A protein surface that mixes hydrophobic side chains with many acidic ones poses a chemical problem: a binder has to cover the nonpolar groups without stranding nearby charges away from water. The bacterial glycine cleavage system H protein presented such a site to a 66-residue minibinder. All structures and binding outcomes described here were predicted by computer, and none was measured.

Target sequence: MGEERLRFSEDHVWVLVDGDVARLGITDFAQEQLGQIDEVNLTDADTYVDAGDSFGEIESQKAVAELISPISGTIINVNENVIDDPSLINTDPFGKGWLVEIEISDPDELEELMTEEEYEEFIEEE

Starting binder: PLPIDLTDLDDDEEILDGIERAVRENPRERVLAIRVPRAPLYLLFRIERRFPGYRIIVRSRRYSSR

In silico complex, binder last:
Amino acid sequence: MGEERLRFSEDHVWVLVDGDVARLGITDFAQEQLGQIDEVNLTDADTYVDAGDSFGEIESQKAVAELISPISGTIINVNENVIDDPSLINTDPFGKGWLVEIEISDPDELEELMTEEEYEEFIEEE
Amino acid sequence: PLPIDLTDLDDDEEILDGIERAVRENPRERVLAIRVPRAPLYLLFRIERRFPGYRIIVRSRRYSSR
Repeated sequence: MGEERLRFSEDHVWVLVDGDVARLGITDFAQEQLGQIDEVNLTDADTYVDAGDSFGEIESQKAVAELISPISGTIINVNENVIDDPSLINTDPFGKGWLVEIEISDPDELEELMTEEEYEEFIEEE
Repeated sequence: PLPIDLTDLDDDEEILDGIERAVRENPRERVLAIRVPRAPLYLLFRIERRFPGYRIIVRSRRYSSR
């Protein structure tokens, strides 16, 4: 029985792995820096993305920022609740504010991502 | 706002340097309207951190607002 693994990218995406599926969202740091999120657009389910590809965008008063997938795979689920209510990303970024779930095609890519401790250090250096 | 068009640059450090030059040449401007080829989260946040005290609006050429 495997445990869930939480990893972080340099583009401020968290990745929660459960078996062959990864759930993606933006970090608490990222939602705090963006401020109030007014709109989110996500790539449709059944779409394949490579690591480094955009899987959507987030609009705040400051910017329209691209959401970059740190892993390759097929999007199998999209959180329609955040499309309807983007403020969930601000209030619950690791929970109800999740964005997409991806069926992982290249699990070795996970080894390149940061642990929580490494991510905490990364955002302090920036 | 000070318009800063950096859509011909694809290197993060060149983008940051371009903004810094524009700010230095326009010392009274405090609102920056920046255009870049791509605006991933990490780049947006690097810009905001480098230029504290500015109101920064970033748009990418890849994404056009309606």

At the start, the binder's second helix laid L41 and F45 against a target patch around H12 and L34. Binder R38 and R62 formed salt bridges with target E66, and binder R49 formed one with target E126. Each mutant was made from, and compared with, the best design so far, called the template.

## L41→V/E48→Y

As a result of L41→V/E48→Y, predicted affinity decreased. Binder L41 had rested against target H12, L34 and A65, whereas the shorter valine reached only H12. The new tyrosine leaned on target K62, which the glutamate had only grazed. Lost nonpolar packing was a plausible cause, although the mutations were not tested apart.

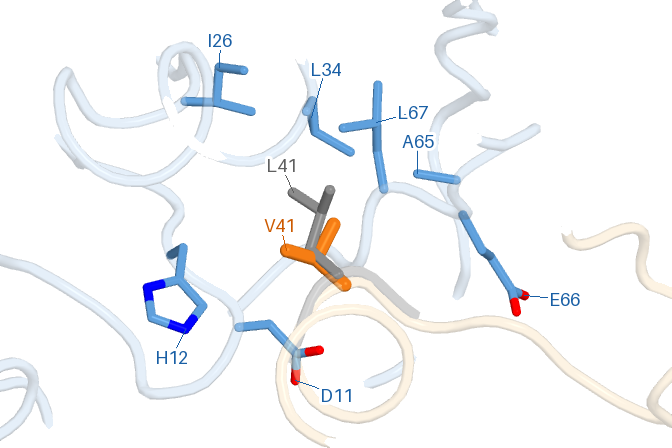
L41→V, with the old side chain in gray, the new one in orange and target residues, including H12, L34 and A65, in blue. Each close-up shows one of several predicted models, with close polar atoms joined by dashes; the text counts only contacts that most of the models share.

## L41→A/R49→K

Incorporating L41→A/R49→K was predicted to reduce affinity sharply, and no reliable bound arrangement emerged. Alanine lacks most of the hydrocarbon that leucine had placed against target H12, L34 and A65. Lysine retained the positive charge that binder R49 had offered target E126, so the loss of leucine was the likelier culprit.

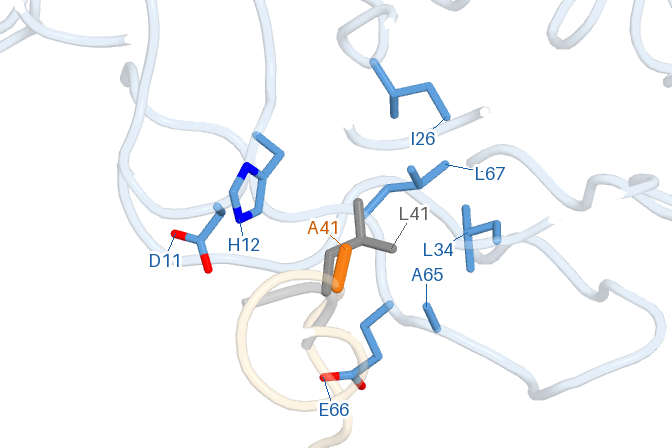
L41→A beside target H12, I26, L34 and A65.

## F45→H

The mutation modeled here was F45→H, and it appeared to impair binding. The binder's phenylalanine had spanned target H12, F29, A30, Q33 and L34, while histidine kept only F29 and Q33. Binder L41 also traded target H12 for I26. A smaller, more polar ring seemed to cover this patch less well.

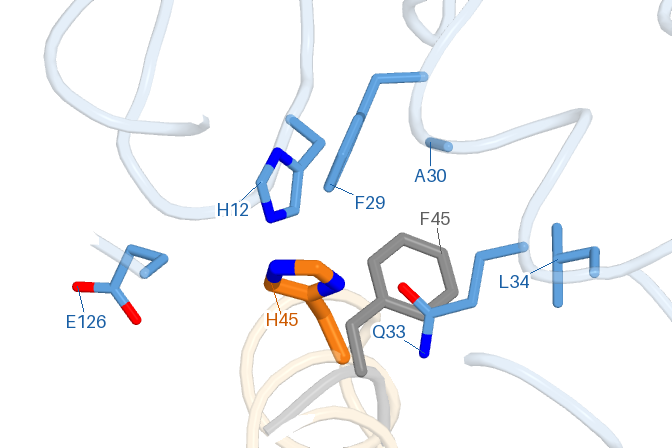
F45→H among target H12, F29, A30, Q33 and L34.

## R38→H

With R38→H swapped in, the mutant ended up with about the same predicted affinity as the template, and it was not kept. The arginine's salt bridge to target E66 gave way to a glancing contact. Charge pairs near a protein surface compete with water, which may explain why this one was dispensable.

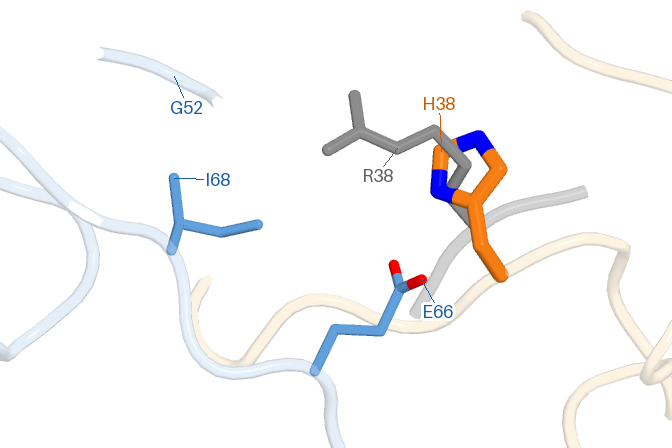
R38→H near target G52, E66 and I68.

## R59→K

The computed consequence of R59→K was preserved binding, and the template stayed as it was. In the binder's third strand, R59 had only brushed target A63 and V64, and lysine made no lasting contact. The charge was conserved, and there was apparently little to lose.

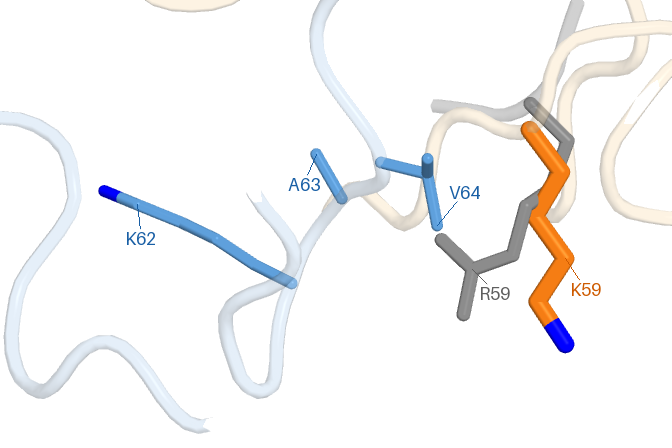
R59→K alongside target K62, A63 and V64.

## F45→Q/R59→V

Where F45→Q/R59→V was made, predicted affinity fell steeply, and the binder could not be placed with any certainty. Glutamine put a flexible polar group where a flat hydrophobic ring had covered the target patch around F29. Since binder R59 had made only faint contact, losing F45 probably mattered more, though valine may have contributed.

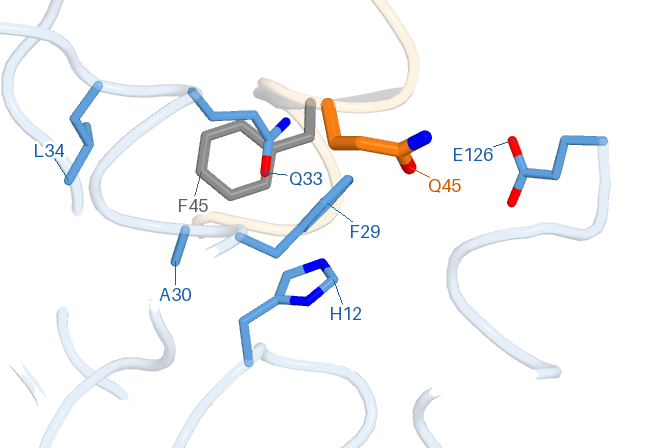
F45→Q with target H12, F29, Q33 and L34.

## R49→E/Y63→F

After R49→E/Y63→F, predicted affinity held, and neither mutation was carried forward. Reversing the charge at binder position 49 removed the salt bridge and hydrogen bond to target E126. In a binder loop, F63 gave up the tyrosine's packing against target V64. These contacts looked useful, yet this template seemed to manage without them.

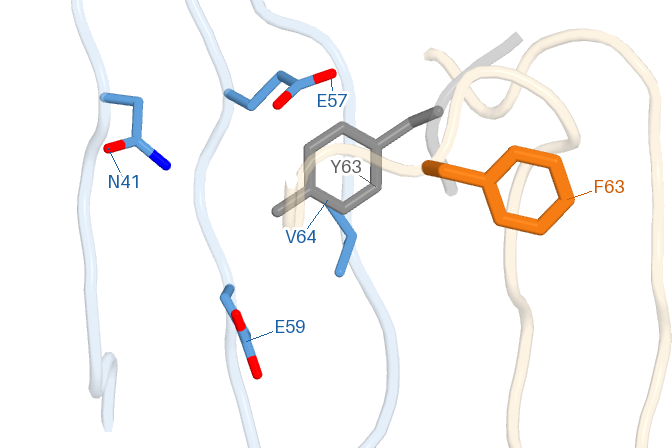
Y63→F near target N41, E57, E59 and V64.

## F45→H/R49→E

Incorporating F45→H/R49→E greatly reduced predicted affinity and left no well-defined complex. Histidine alone had been a plain setback, while the charge reversal had been tolerated alongside Y63→F. Perhaps the attraction to target E126 became important once the packing around target F29 was weakened. A mutation that seems harmless in one setting can be costly in another.

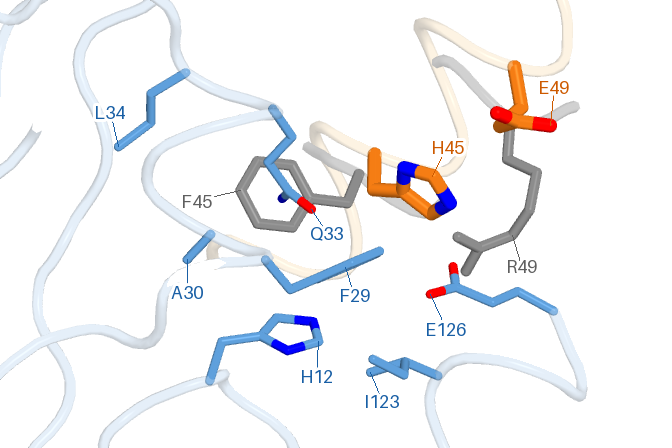
F45→H/R49→E with target H12, F29, L34 and E126.

## A39→N

Modeled next was A39→N, which appeared to enhance binding. In the loop before the binder's second helix, alanine had shared a main-chain hydrogen bond with target E66. Asparagine kept that bond and added one to the backbone of target V64, while its own backbone bonded further to E66. Its amide plausibly suited the free polar groups along this target strand. This mutant became the template.

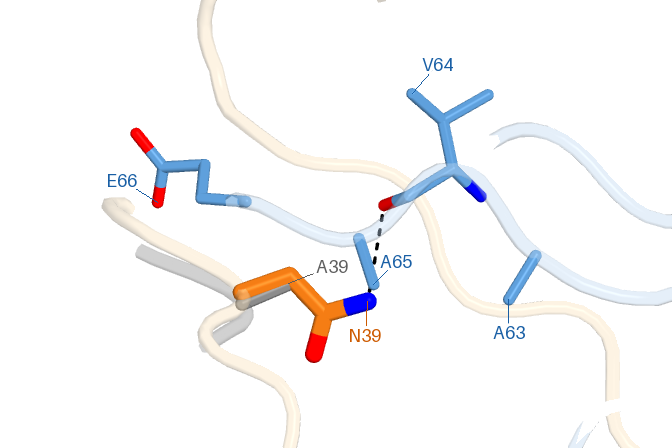
A39→N beside target A63, V64, A65 and E66.

## L41→K

Swapping in L41→K gave what was predicted to be a much weaker binder, with no dependable placement on the target. The leucine had nestled against target H12, L34 and A65, with its backbone bonded to D11. Lysine would bring a charge into that largely nonpolar space, probably at a high cost in lost hydration.

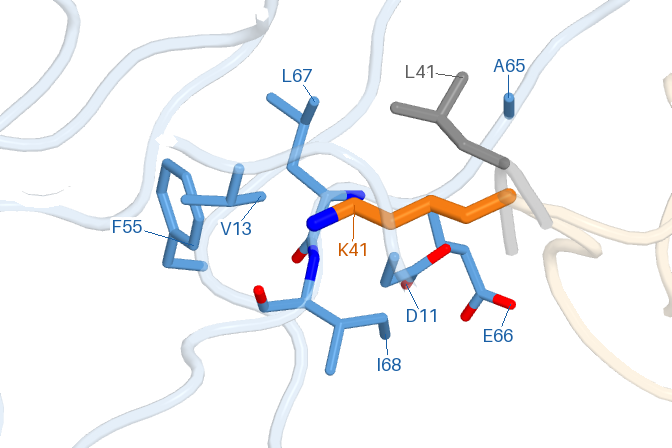
L41→K laid onto the earlier design's pose, near target D11, V13, F55 and A65.

## I57→T/R59→Y

The predicted consequence of I57→T/R59→Y was greatly weakened binding, and no trustworthy complex was obtained. These residues of the binder's third strand had only skimmed target K62 and V64, respectively, so their contacts did not explain the loss. An effect on the strand itself was possible.

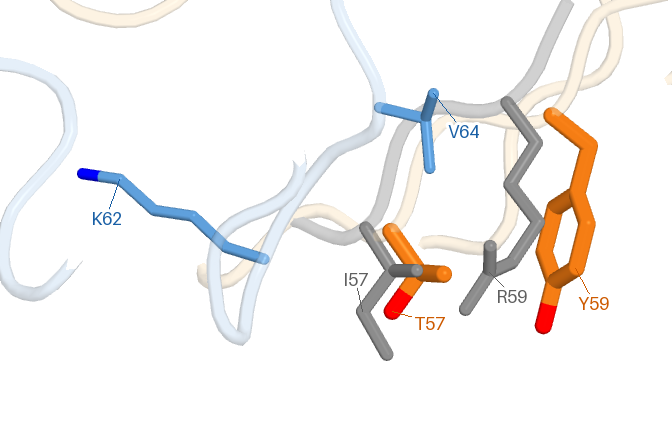
I57→T/R59→Y laid onto the earlier design's pose, with target K62 and V64.

## I56→V

Where I56→V was made, modeled affinity was preserved, and the template was unchanged. Both residues lay at the fringe of target K62. Trimming a methyl group from this part of the binder's third strand seemed to matter little while it was so loosely engaged.

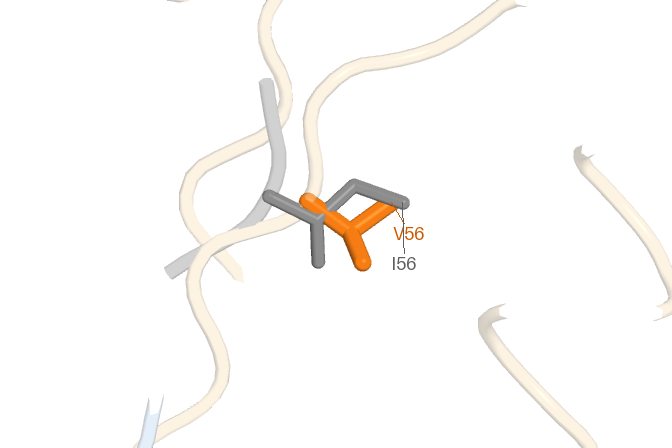
I56→V, with no target residue close enough to be drawn.

## N39→R/R46→Y

As a result of N39→R/R46→Y, predicted affinity increased. Binder R39 gave up the asparagine's hydrogen bonds to target V64 and E66 and formed a salt bridge with target E10. Position 46, in the binder's second helix, had no steady contact before or after.

The binder also shifted on the target. Its P40 now met target E66, its Y42 moved its packing from target D11 to F122, and its R55 paired with target E59. Binder L41 lost target A65, and binder E48 lost a salt bridge to target K62. The long, positive arginine was the likelier driver, though this mutant alone could not show it. Both mutations entered the template.

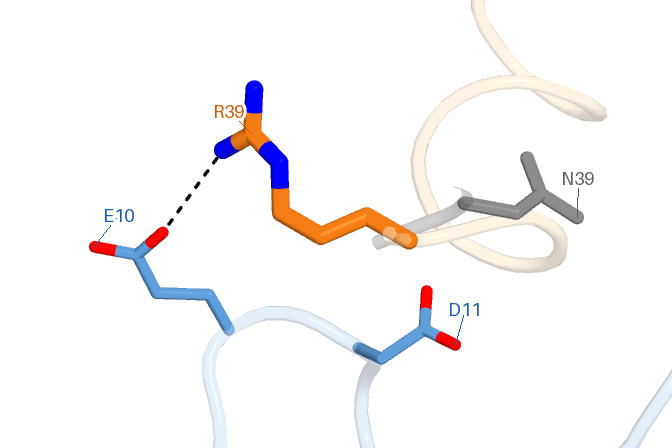
N39→R near target E10 and D11, with the old binder laid onto the new pose.

## R39→N/E48→Q

Incorporating R39→N/E48→Q cut computed affinity severely. Binder position 39 exchanged the salt bridge with target E10 for hydrogen bonds to E66. The pose moved again, and the contacts just gained by binder P40, Y42 and R55 disappeared. Binder position 48 remained in light contact with target Q33, K62 and A63, which pointed to the missing arginine as the cause.

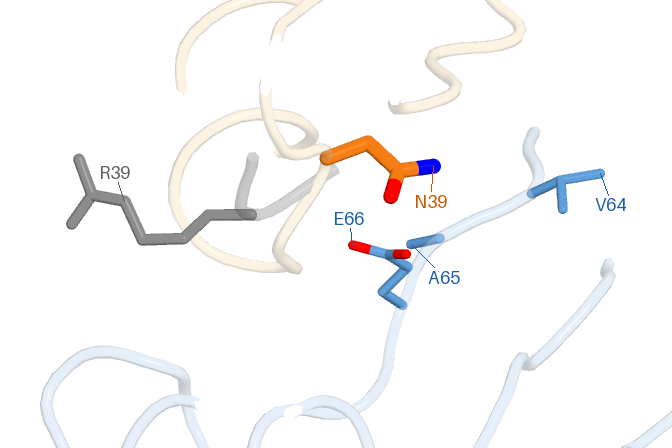
R39→N near target V64, A65 and E66, with the old binder laid onto the new pose.

## R39→N

Modeled on its own, R39→N appeared to impair binding greatly. Asparagine recovered its bonds to target V64 and E66, but the binder shifted, losing the salt bridges to target E10 and E59 and the packing against target F122. This isolated the value of R39 in the template. Asparagine had improved on alanine, but arginine seemed to support a more favorable arrangement of the whole interface.

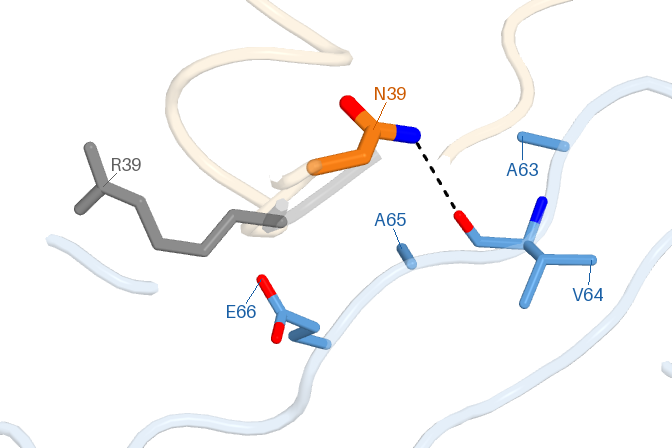
R39→N beside target A63 through E66, with the old binder laid onto the new pose.

## I56→V with R39 in place

With I56→V swapped into this template, the mutant ended up a weaker binder in the prediction. Binder position 56 now shared main-chain hydrogen bonds with target K62 and V64, and valine kept them. Elsewhere, binder L41 traded packing against target H12 for D11 and A65, and binder Y63 lost target D53. The local contacts did not explain the decline, but a previously neutral trim may have mattered more once the strand was paired with the target.

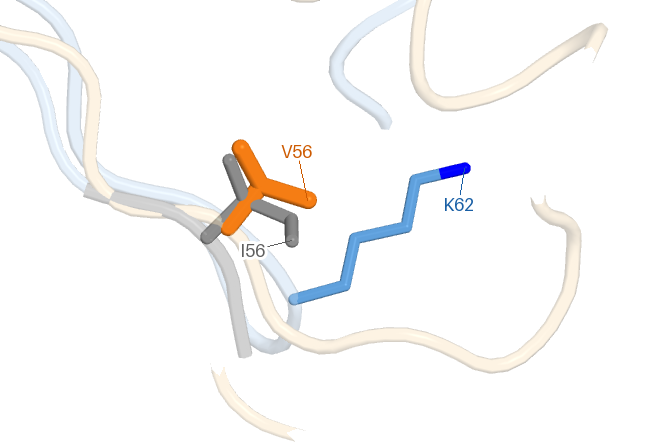
I56→V next to target K62.

## F45→N

The expected consequence of F45→N was drastically weakened binding, and the prediction settled on no clear complex. A small polar amide could hardly replace the binder's ring across target H12, F29, A30, Q33 and L34. The need for a large hydrophobic group here seemed to have survived the change of pose.

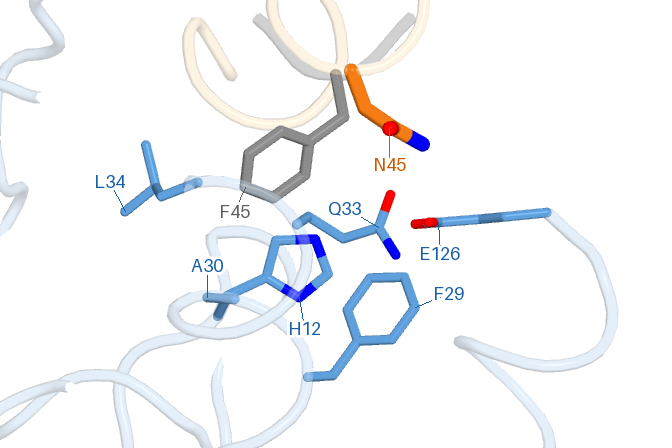
F45→N laid onto the earlier design's pose, among target H12, F29, Q33 and L34.

## Y46→R/E48→Q

Where Y46→R/E48→Q was made, predicted affinity climbed, and both mutations were kept. The restored binder R46 just reached target E126, while Q48 grazed target Q33, K62 and A63 as the glutamate had. Binder Y63 lost its contact with target D53. These changes offered no clear explanation. Both mutations made the binder's net charge more positive, which may have suited the acidic target, but neither could be credited alone.

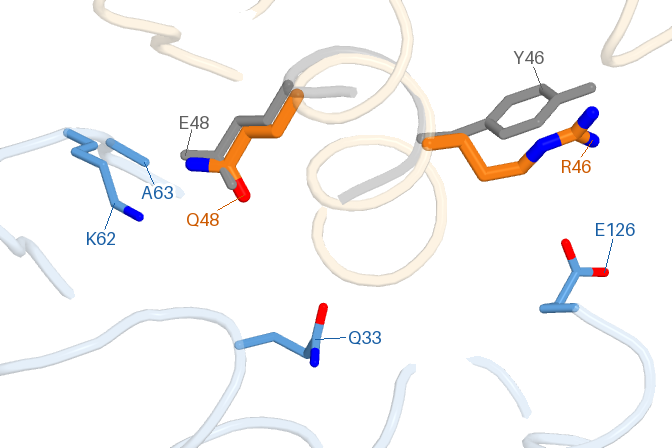
Y46→R/E48→Q with target Q33, K62, A63 and E126.

## The final design

That last mutant was the best overall, with a confidently modeled interface and far better predicted binding than the start. Because position 46 had returned to arginine, its net mutations were only A39→R/E48→Q.

Final binder: PLPIDLTDLDDDEEILDGIERAVRENPRERVLAIRVPRRPLYLLFRIQRRFPGYRIIVRSRRYSSR

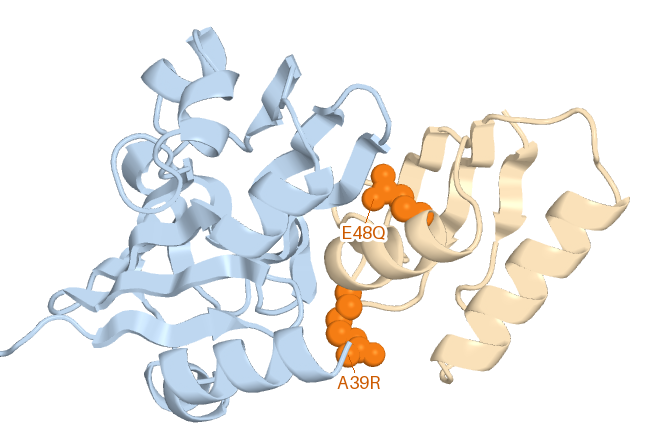
The final complex, with the target in pale blue, the binder in pale orange and the side chains that differ from the start as orange spheres.

The predictions favored a hydrophobic center on the binder's second helix: leucine at 41 against target H12 and L34, and phenylalanine at 45 across H12, F29, A30, Q33 and L34. Around it, binder P40 covered target E66 and I68, Y42 met target F122 and E126, and L44 touched target A63. The binder's third strand paired with the target's backbone through I56 and V58, and in that pose isoleucine was preferred to valine at 56.

At the rim, the predictions favored arginine at binder position 39, reaching target E10, and the combination of R46 with a neutral Q48. Binder R49, R55 and R59 paired with target E126, E59 and E57, respectively, though their individual worth in the final pose was untested. The changes to avoid were smaller or charged side chains at 41, smaller polar ones at 45, and the pair I57→T/R59→Y. As modeled, this target preferred full nonpolar coverage at the center, backbone hydrogen bonds along its strand, and positive charges within reach of its acidic border.